# Designing a nanobody against the molybdopterin synthase sulfur carrier subunit

The target was the sulfur carrier subunit of molybdopterin synthase from Alphaproteobacteria, a small protein involved in making the molybdenum cofactor. The site spanned several strands, their neighboring loops and the C-terminal tail. All structures and binding effects described here came from computation rather than experiment.

Target sequence: MIRVEVNMHGNLRRFLPDGVGSIQLDLPDGTTVINVIDSLSAEHEVWLASIGDMVVPLSAEVKDGAELNFFPYLEGG

Starting nanobody (VHH): QVQLVESGGGSVQAGGSLRLSCAASGYLDENTIIAWFRQAPGKGDERVAVILPSVDRTNYADSVKGRFTISQDNAKNTVYLQMNSLKPEDTALYYCASGDIFARDRDMDNWGQGTQVTVSS

Co-folded model of the target and the binder:
């Protein structure tokens, strides 16, 4: 099991309880960024992901203690 | 401090094309985004396109997706907005802005003065 922090930016906060923008998750070893996105029901809503300050592909493996940041696509008008 | 200067605006018939330029003076660090906004008469500002130049990742508003393309030329420190298949509703003051992608408010730190685009039917 790994423990990760997930920060949802902009309108992605709607996918977290309380709408506070941040949550801690316990996840299986070998979990990827896209696996985390899917577990939060935010599939197709994330434009960019980062681990700390580094932008990563959605296929990247997430390690224990990682700080994930998710950024949304632009909304129309 | 980054300064942004837009150019390339003008008048065009519907269905036409224009390319806007946003020239940046100063260094853009790897977390800096550049966005194009537009303000039509009687309407609020709309973010139409954004780029993260460090990794060349782009994103578009639904209203312009498929018609507008944001791109960059790192050698000239310039961001472009290619606008194709223009419609009268694209008439607006277009301006670019820069900001830090990780800032909590996502407010832009630097704004250009804008360049007018007018699309006649």
């Amino acid at each position: 099991m790994i423990r990760v922090e997930v920060n949802m930016h902009g309108n992605l906060r709607r996918f977290l309880p309380d709408g506070v923008g941040s949550i801690q998750l316990d996840l299986p070893d070998g979990t990827t960024v896209i696996n985390v996105i899917d577990s939060l029901s935010a599939e197709h809503e994330v434009w960019l992901a980062s681990i700390g300050d580094m932008v990563v592909p959605l296929s990247a493996e997430v390690k224990d203690g990682a700080e994930l940041n998710f950024f949304p696509y632009l909304e129309g008008g | 401090q980054v300064q942004l200067v837009e150019s390339g605006g003008g008048s065009v018939q519907a269905g036409g094309s224009l390319r806007l330029s946003c020239a940046a003076s100063g260094y853009l660090d790897e977390n800096t985004i550049i966005a194009w906004f537009r303000q039509a008469p009687g309407k609020g500002d709309e973010r139409v396109a954004v780029i993260l130049p460090s990794v060349d990742r782009t994103n578009y508003a639904d209203s312009v997706k498929g018609r507008f393309t944001i791109s960059q030329d790192n050698a000239k420190n310039t961001v472009y907005l290619q606008m194709n298949s223009l419609k009268p509703e694209d008439t607006a003051l277009y301006y670019c802005a820069s900001g830090d992608i990780f800032a909590r408010d996502r407010d832009m730190d630097n704004w250009g003065q804008g360049t007018q685009v007018t699309v006649s039917s």

Numbering runs sequentially along each chain, with no antibody scheme. Each design was compared with its parent, the best design up to that point.

## CDR2 and CDR3 on the aromatic patch

The first design combined N59L and R106P. Binder Asn59 had packed against target Trp47, Tyr73 and Leu74, while Arg106 only grazed target Phe71. The pair was predicted to be deleterious. No reliable pose emerged, and either the lost amide or proline's backbone constraint could have been responsible.

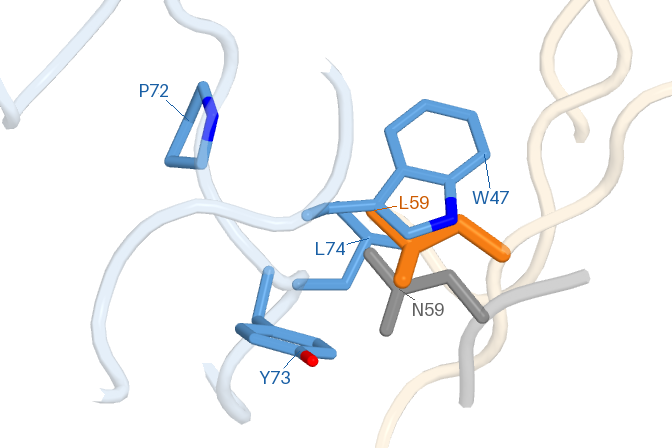
N59L beside target Trp47, Tyr73 and Leu74, with the old side chain gray, the new one orange and target residues blue. These views use one predicted model apiece and draw its polar contacts as dashes; the text counts only contacts that most of the models share.

F102V and R106F changed the peripheral Arg106 along with binder Phe102, which lay against target Ser50, Asp53, Asn69 and Phe71. This design underperformed in silico. Its placement was uncertain, though valine would plausibly cover less of that surface than a ring.

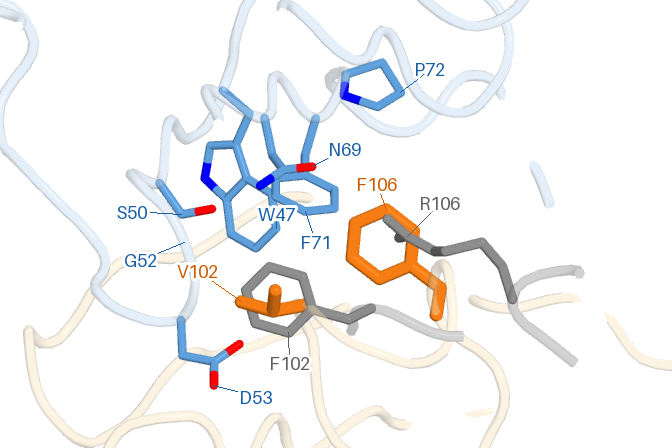
F102V and R106F near target Ser50, Asp53, Asn69 and Phe71.

L52G and F102G removed both that ring and binder Leu52, which brushed target Leu48 and Val55. Together they were predicted to be deleterious. The complex was poorly defined, perhaps because the glycines traded packing for flexibility.

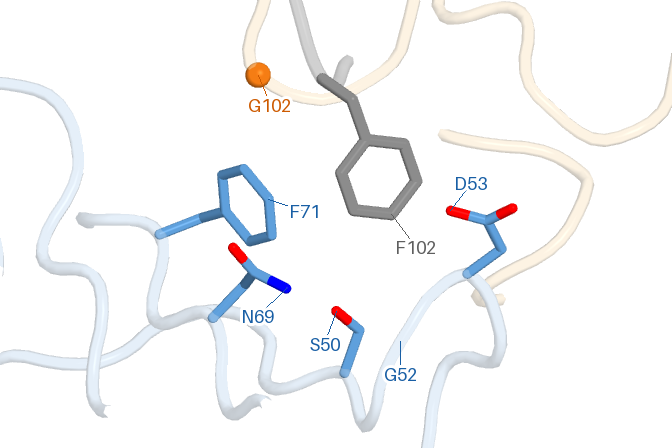
F102G, laid onto the parent's pose, near target Ser50, Asp53 and Phe71.

F102G was then tested alone, stripping the same ring from the target's Ser50 and Phe71 patch. It too underperformed in silico, without a dependable pose. This parent apparently relied on the phenylalanine.

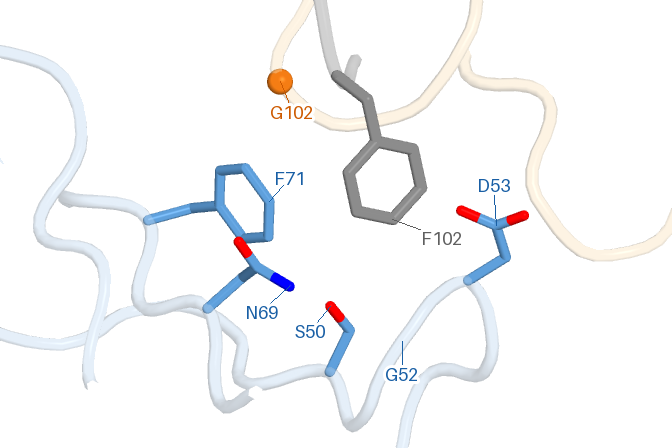
F102G opposite target Ser50, Asp53, Asn69 and Phe71.

Next, F102G was paired with I101P, replacing a binder isoleucine that also rested on target Phe71. The combination was predicted to be deleterious. Docking remained uncertain, and since F102G alone had fared similarly, this said little about proline.

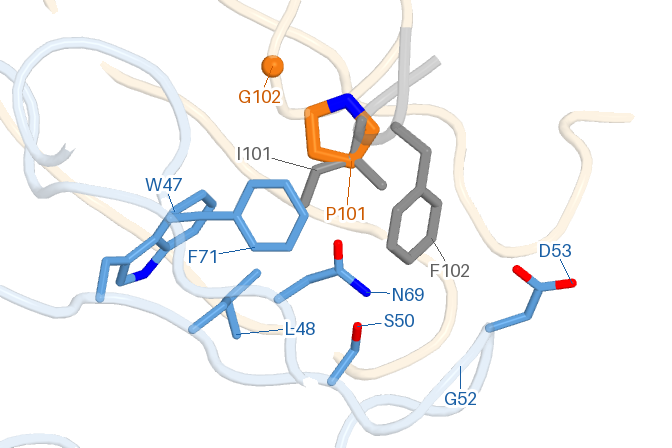
I101P and F102G, laid onto the parent's pose, near target Leu48 and Phe71.

I101S by itself exchanged that isoleucine on target Phe71 for a small polar residue. It outperformed the starting design in silico and became the parent. The pose shifted, leaving Ser101 only lightly against target Leu48 and Val55. In CDR1, Asn31 now hydrogen-bonded to the backbone of target Asp53 and Val55, and Glu30 packed on target Met54. CDR2 gave up some contact, including the backbone hydrogen bond from Thr58 to target Trp47. Removing bulk probably let the nanobody settle where CDR1 could engage.

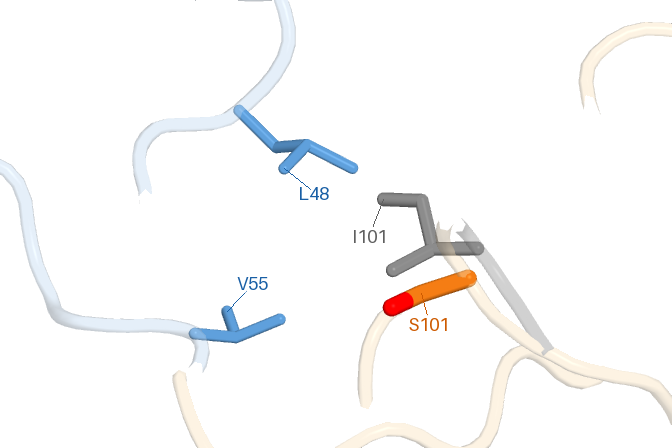
I101S near target Leu48 and Val55, with the earlier binder laid onto this design's pose.

N59S shortened the binder asparagine, which now touched target Trp47 and Tyr73. The replacement was predicted to be deleterious. No trustworthy pose was found, so the cause stayed unclear.

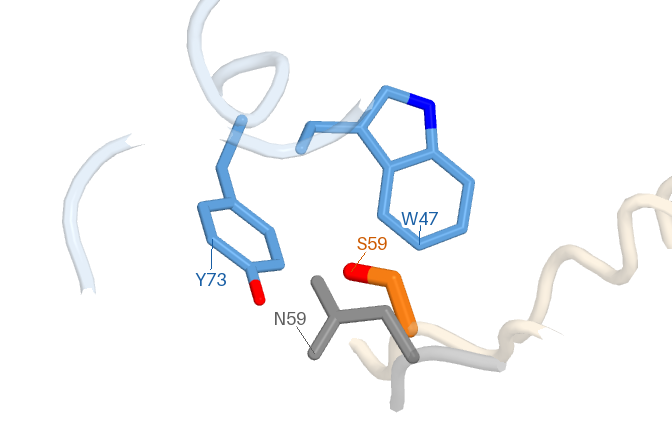
N59S beside target Trp47 and Tyr73.

F102G returned in this parent, where binder Phe102 covered target Leu48, Ser50, Asp53, Val55 and Phe71. The design underperformed by a wide margin in silico. It could not be placed with confidence, suggesting that the ring anchored the shifted pose too.

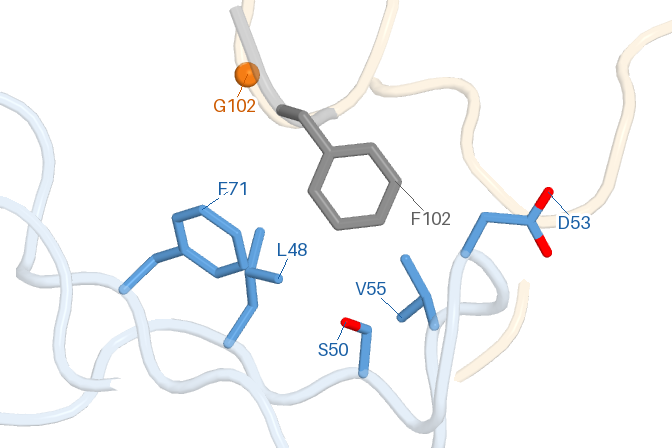
F102G, laid onto the parent's pose, near target Leu48, Val55 and Phe71.

## The surface around target Trp47 and Leu48

V50I and L52M altered two CDR2 residues that packed on target Trp47, with Leu52 also reaching target Leu48. They were predicted to be strongly deleterious. No clear binding mode remained, and the bulkier isoleucine or longer methionine may have crowded the tryptophan.

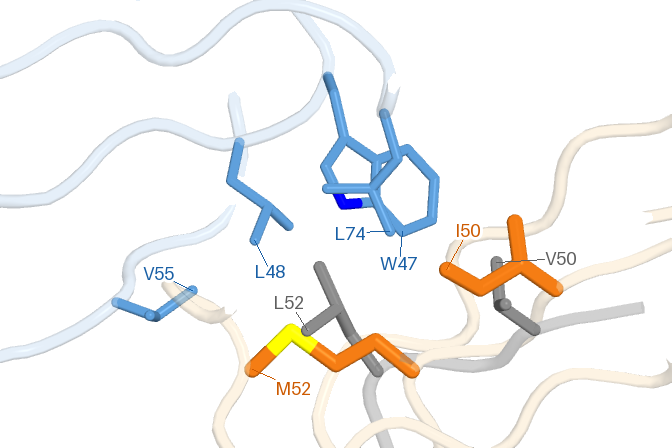
V50I and L52M facing target Trp47 and Leu48.

L52A and N59S trimmed the same leucine and the asparagine against target Trp47 and Tyr73. This design greatly outperformed its parent in silico, and both replacements were carried forward. Ala52 kept contact with target Leu48, while Ser59 retained the aromatic contacts and hydrogen-bonded to the backbone of target Leu74. Binder Ile33 gained packing on target Trp47, and Arg57 formed a backbone hydrogen bond with it, although Phe102 left target Leu48, Ser50 and Val55. Since N59S alone had been unfavorable, the gain depended on L52A, which probably made room for a closer approach. Whether alanine needed the serine was not tested separately.

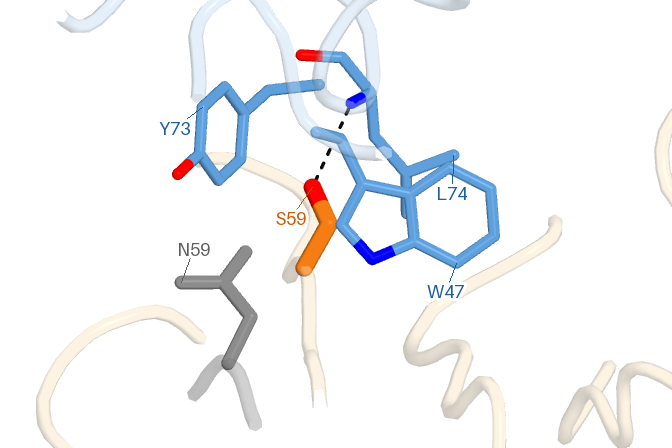
N59S among target Trp47, Tyr73 and Leu74.

## CDR1, CDR2 and CDR3 along the target's loops and strands

N31W and V55W introduced tryptophans into CDR1 and CDR2. Binder Asn31 had hydrogen-bonded to the backbone of target Asp53 and Val55, and binder Val55 had packed on target Val55, Val56 and Pro57. The pair was predicted to be highly deleterious. The pose became indeterminate, and lost hydrogen bonds or excess bulk could each explain that.

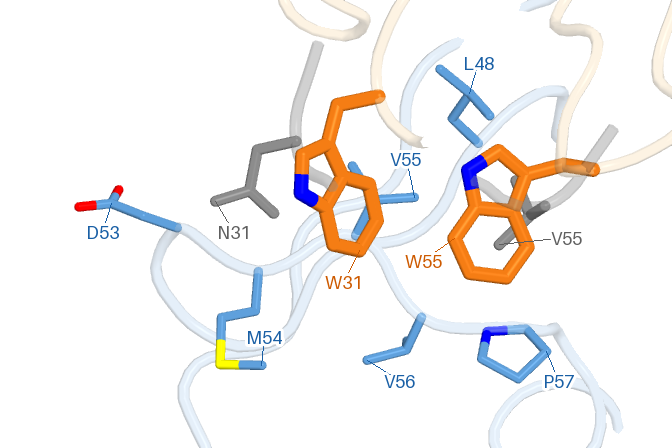
N31W and V55W along target Asp53, Met54, Val55, Val56 and Pro57.

S101P and F102G came next. Binder Ser101 now rested on target Phe71, and Phe102 on target His9, Asn69 and Phe71. The combination was predicted to be neutral, and the parent was retained. Pro101 packed on target Leu48 and Phe71, while Gly102 made almost no contact. Proline may have offset the missing ring, or the remodeled CDR2 contacts may have made that ring less important.

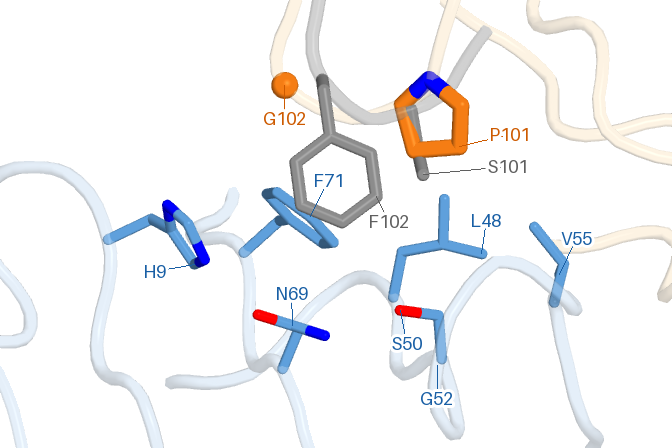
S101P and F102G near target His9, Leu48, Asn69 and Phe71.

R57G removed a binder arginine that hydrogen-bonded to target Tyr73 and to the backbone of target Val46 and Trp47, while packing on target Trp47 and Leu58. The design underperformed severely in silico and lacked a credible pose. Glycine could supply neither the guanidinium's hydrogen bonds nor the long chain's packing, which likely explained the loss.

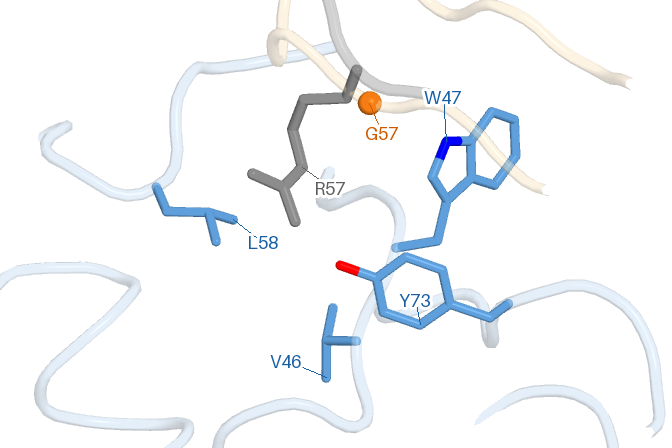
R57G, laid onto the parent's pose, near target Val46, Trp47, Leu58 and Tyr73.

T58M accompanied S101P in the following design. Binder Thr58 had only skimmed target Trp47 and Tyr73, and Ser101 had touched target Phe71. The pair was predicted to be beneficial and gave the new parent. Met58 stayed peripheral, whereas Pro101 packed on both target Leu48 and Phe71. Binder Asn31 lost its packing on target Met54. A compact, nonpolar ring that stiffened CDR3 was a plausible explanation, but neither replacement was isolated.

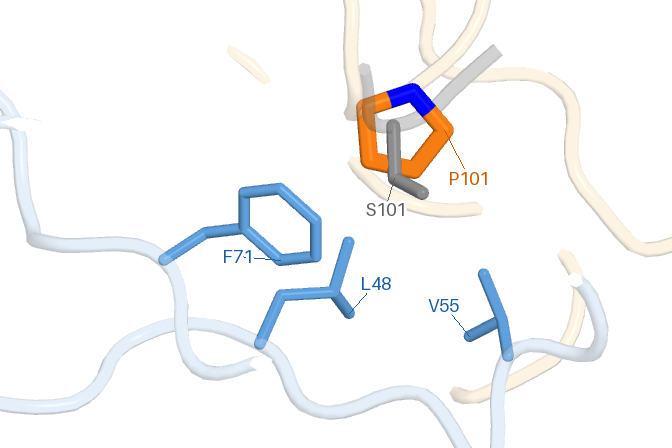
S101P beside target Leu48, Val55 and Phe71.

P101M put a flexible chain where the binder's proline had met target Leu48 and Phe71. It underperformed in silico. Methionine kept both contacts and added target Val55, but binder Ile33 left target Trp47, and Phe102 moved from target His9 and Asn69 to Ser50. The longer side chain seemed to displace its neighbors, so extra contact brought no advantage.

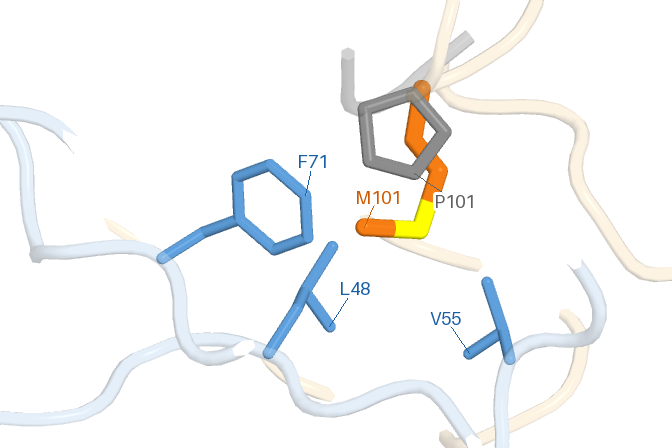
P101M against target Leu48, Val55 and Phe71.

V55L and P101T changed that proline together with the binder valine lying on target Val55, Val56 and Pro57. They were predicted to be markedly deleterious. Leu55 kept the same partners, Thr101 exchanged target Leu48 for Val55, and binder Arg57 moved from target Leu58 toward Leu48. These modest changes did not fully explain so large a drop.

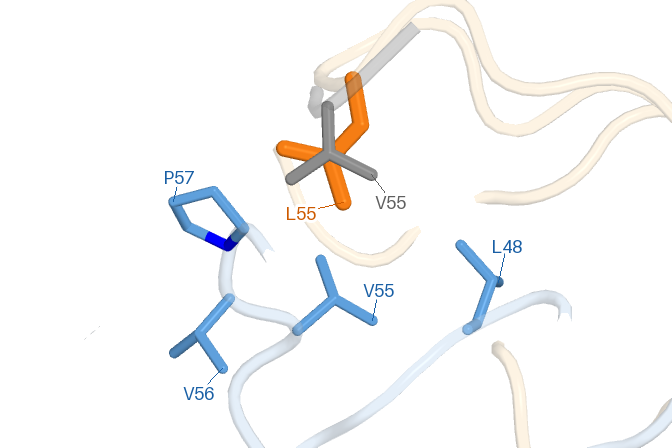
V55L against target Val55, Val56 and Pro57.

N31S with P101T replaced the binder asparagine bonded to the backbone of target Asp53 and Val55, plus the proline on target Leu48 and Phe71. This design underperformed in silico. Ser31 lost those hydrogen bonds, probably for lack of reach, although binder Glu30 gained a backbone bond to target Val55. Thr101 again missed target Leu48, so either replacement could have contributed.

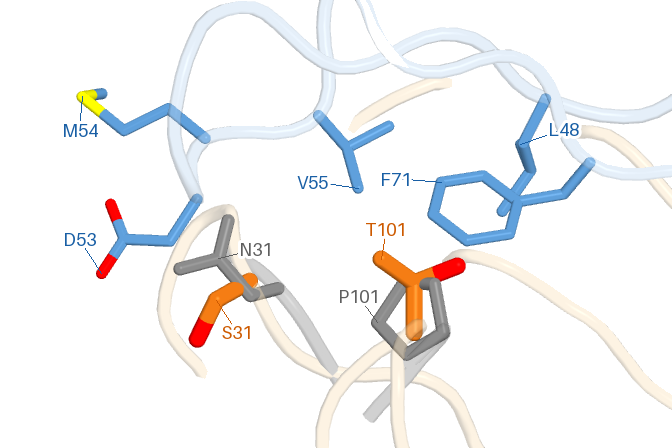
N31S and P101T near target Leu48, Asp53, Val55 and Phe71.

A52P and P101W changed two binder residues touching target Leu48, the latter also touching target Phe71. The prediction was strongly deleterious. No convincing pose resulted; proline might have distorted CDR2, or tryptophan might have overfilled the space.

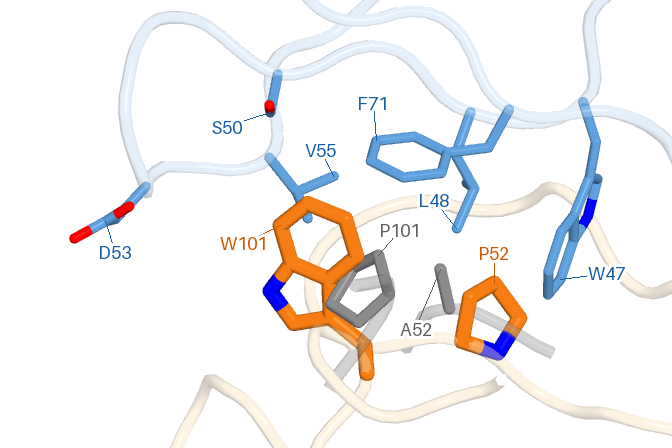
A52P and P101W near target Trp47, Leu48 and Phe71.

## CDR2 and the target's tail

S54A and S59N replaced binder Ser54, which grazed target Val55, and Ser59, which packed on target Trp47 and Tyr73 and bonded to the backbone of target Leu74. The design underperformed substantially in silico. Ala54 made no consistent contact. Asn59 kept the serine's interactions and added packing on target Leu74, and binder Asp62 gained a hydrogen bond to the backbone of target Gly76. However, binder Val50 left target Leu74, and the backbone bond to target Trp47 passed from Arg57 to Met58. CDR2 may have shifted unfavorably, but the contacts did not show which replacement was responsible.

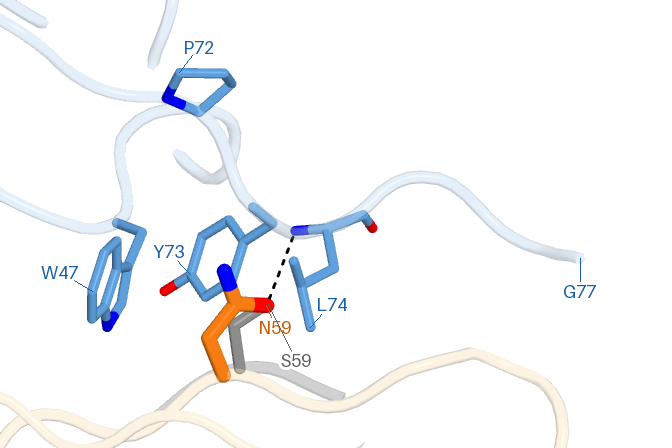
S59N beside target Trp47, Tyr73 and Leu74.

## The whole interface

The best design carried L52A, T58M, N59S and I101P. It far outperformed the starting nanobody in silico, with a confidently modeled interface.

Final sequence: QVQLVESGGGSVQAGGSLRLSCAASGYLDENTIIAWFRQAPGKGDERVAVIAPSVDRMSYADSVKGRFTISQDNAKNTVYLQMNSLKPEDTALYYCASGDPFARDRDMDNWGQGTQVTVSS

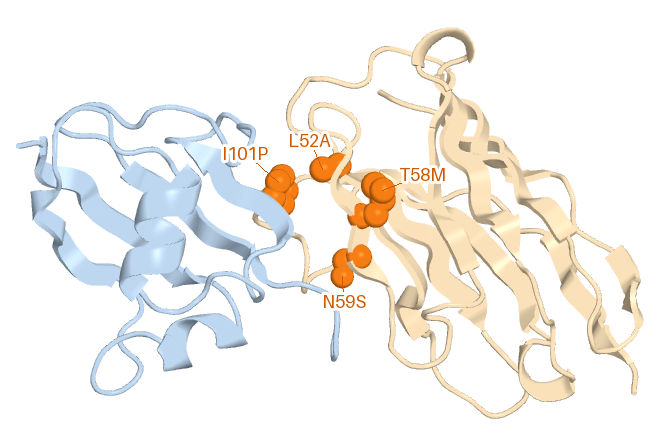
The final complex, with the target pale blue, the binder pale orange and side chains that differ from the start as orange spheres.

The predictions favored a close fit around target Trp47, with binder Ile33 and Val50 supplying nonpolar packing and Arg57 providing reach and hydrogen bonds. Opposite target Leu48 they favored compact residues, alanine at binder position 52 and proline at 101. Serine suited binder position 59, bonding to the target's tail, but only alongside Ala52. Binder Arg47 and Asp62 also packed on that tail, though neither was varied.

Along the target's Asp53 to Pro57 loop, the preferred designs kept binder Asn31 for backbone hydrogen bonds and binder Val55 for modest hydrophobic contact. Binder Phe102 was worth keeping against target Phe71, as its removal was tolerated only with Pro101 and the remodeled CDR2. The predictions argued against removing Arg57 or lengthening residue 101. They also disfavored added bulk at binder positions 31, 50, 52 and 55, although that evidence came only from paired replacements.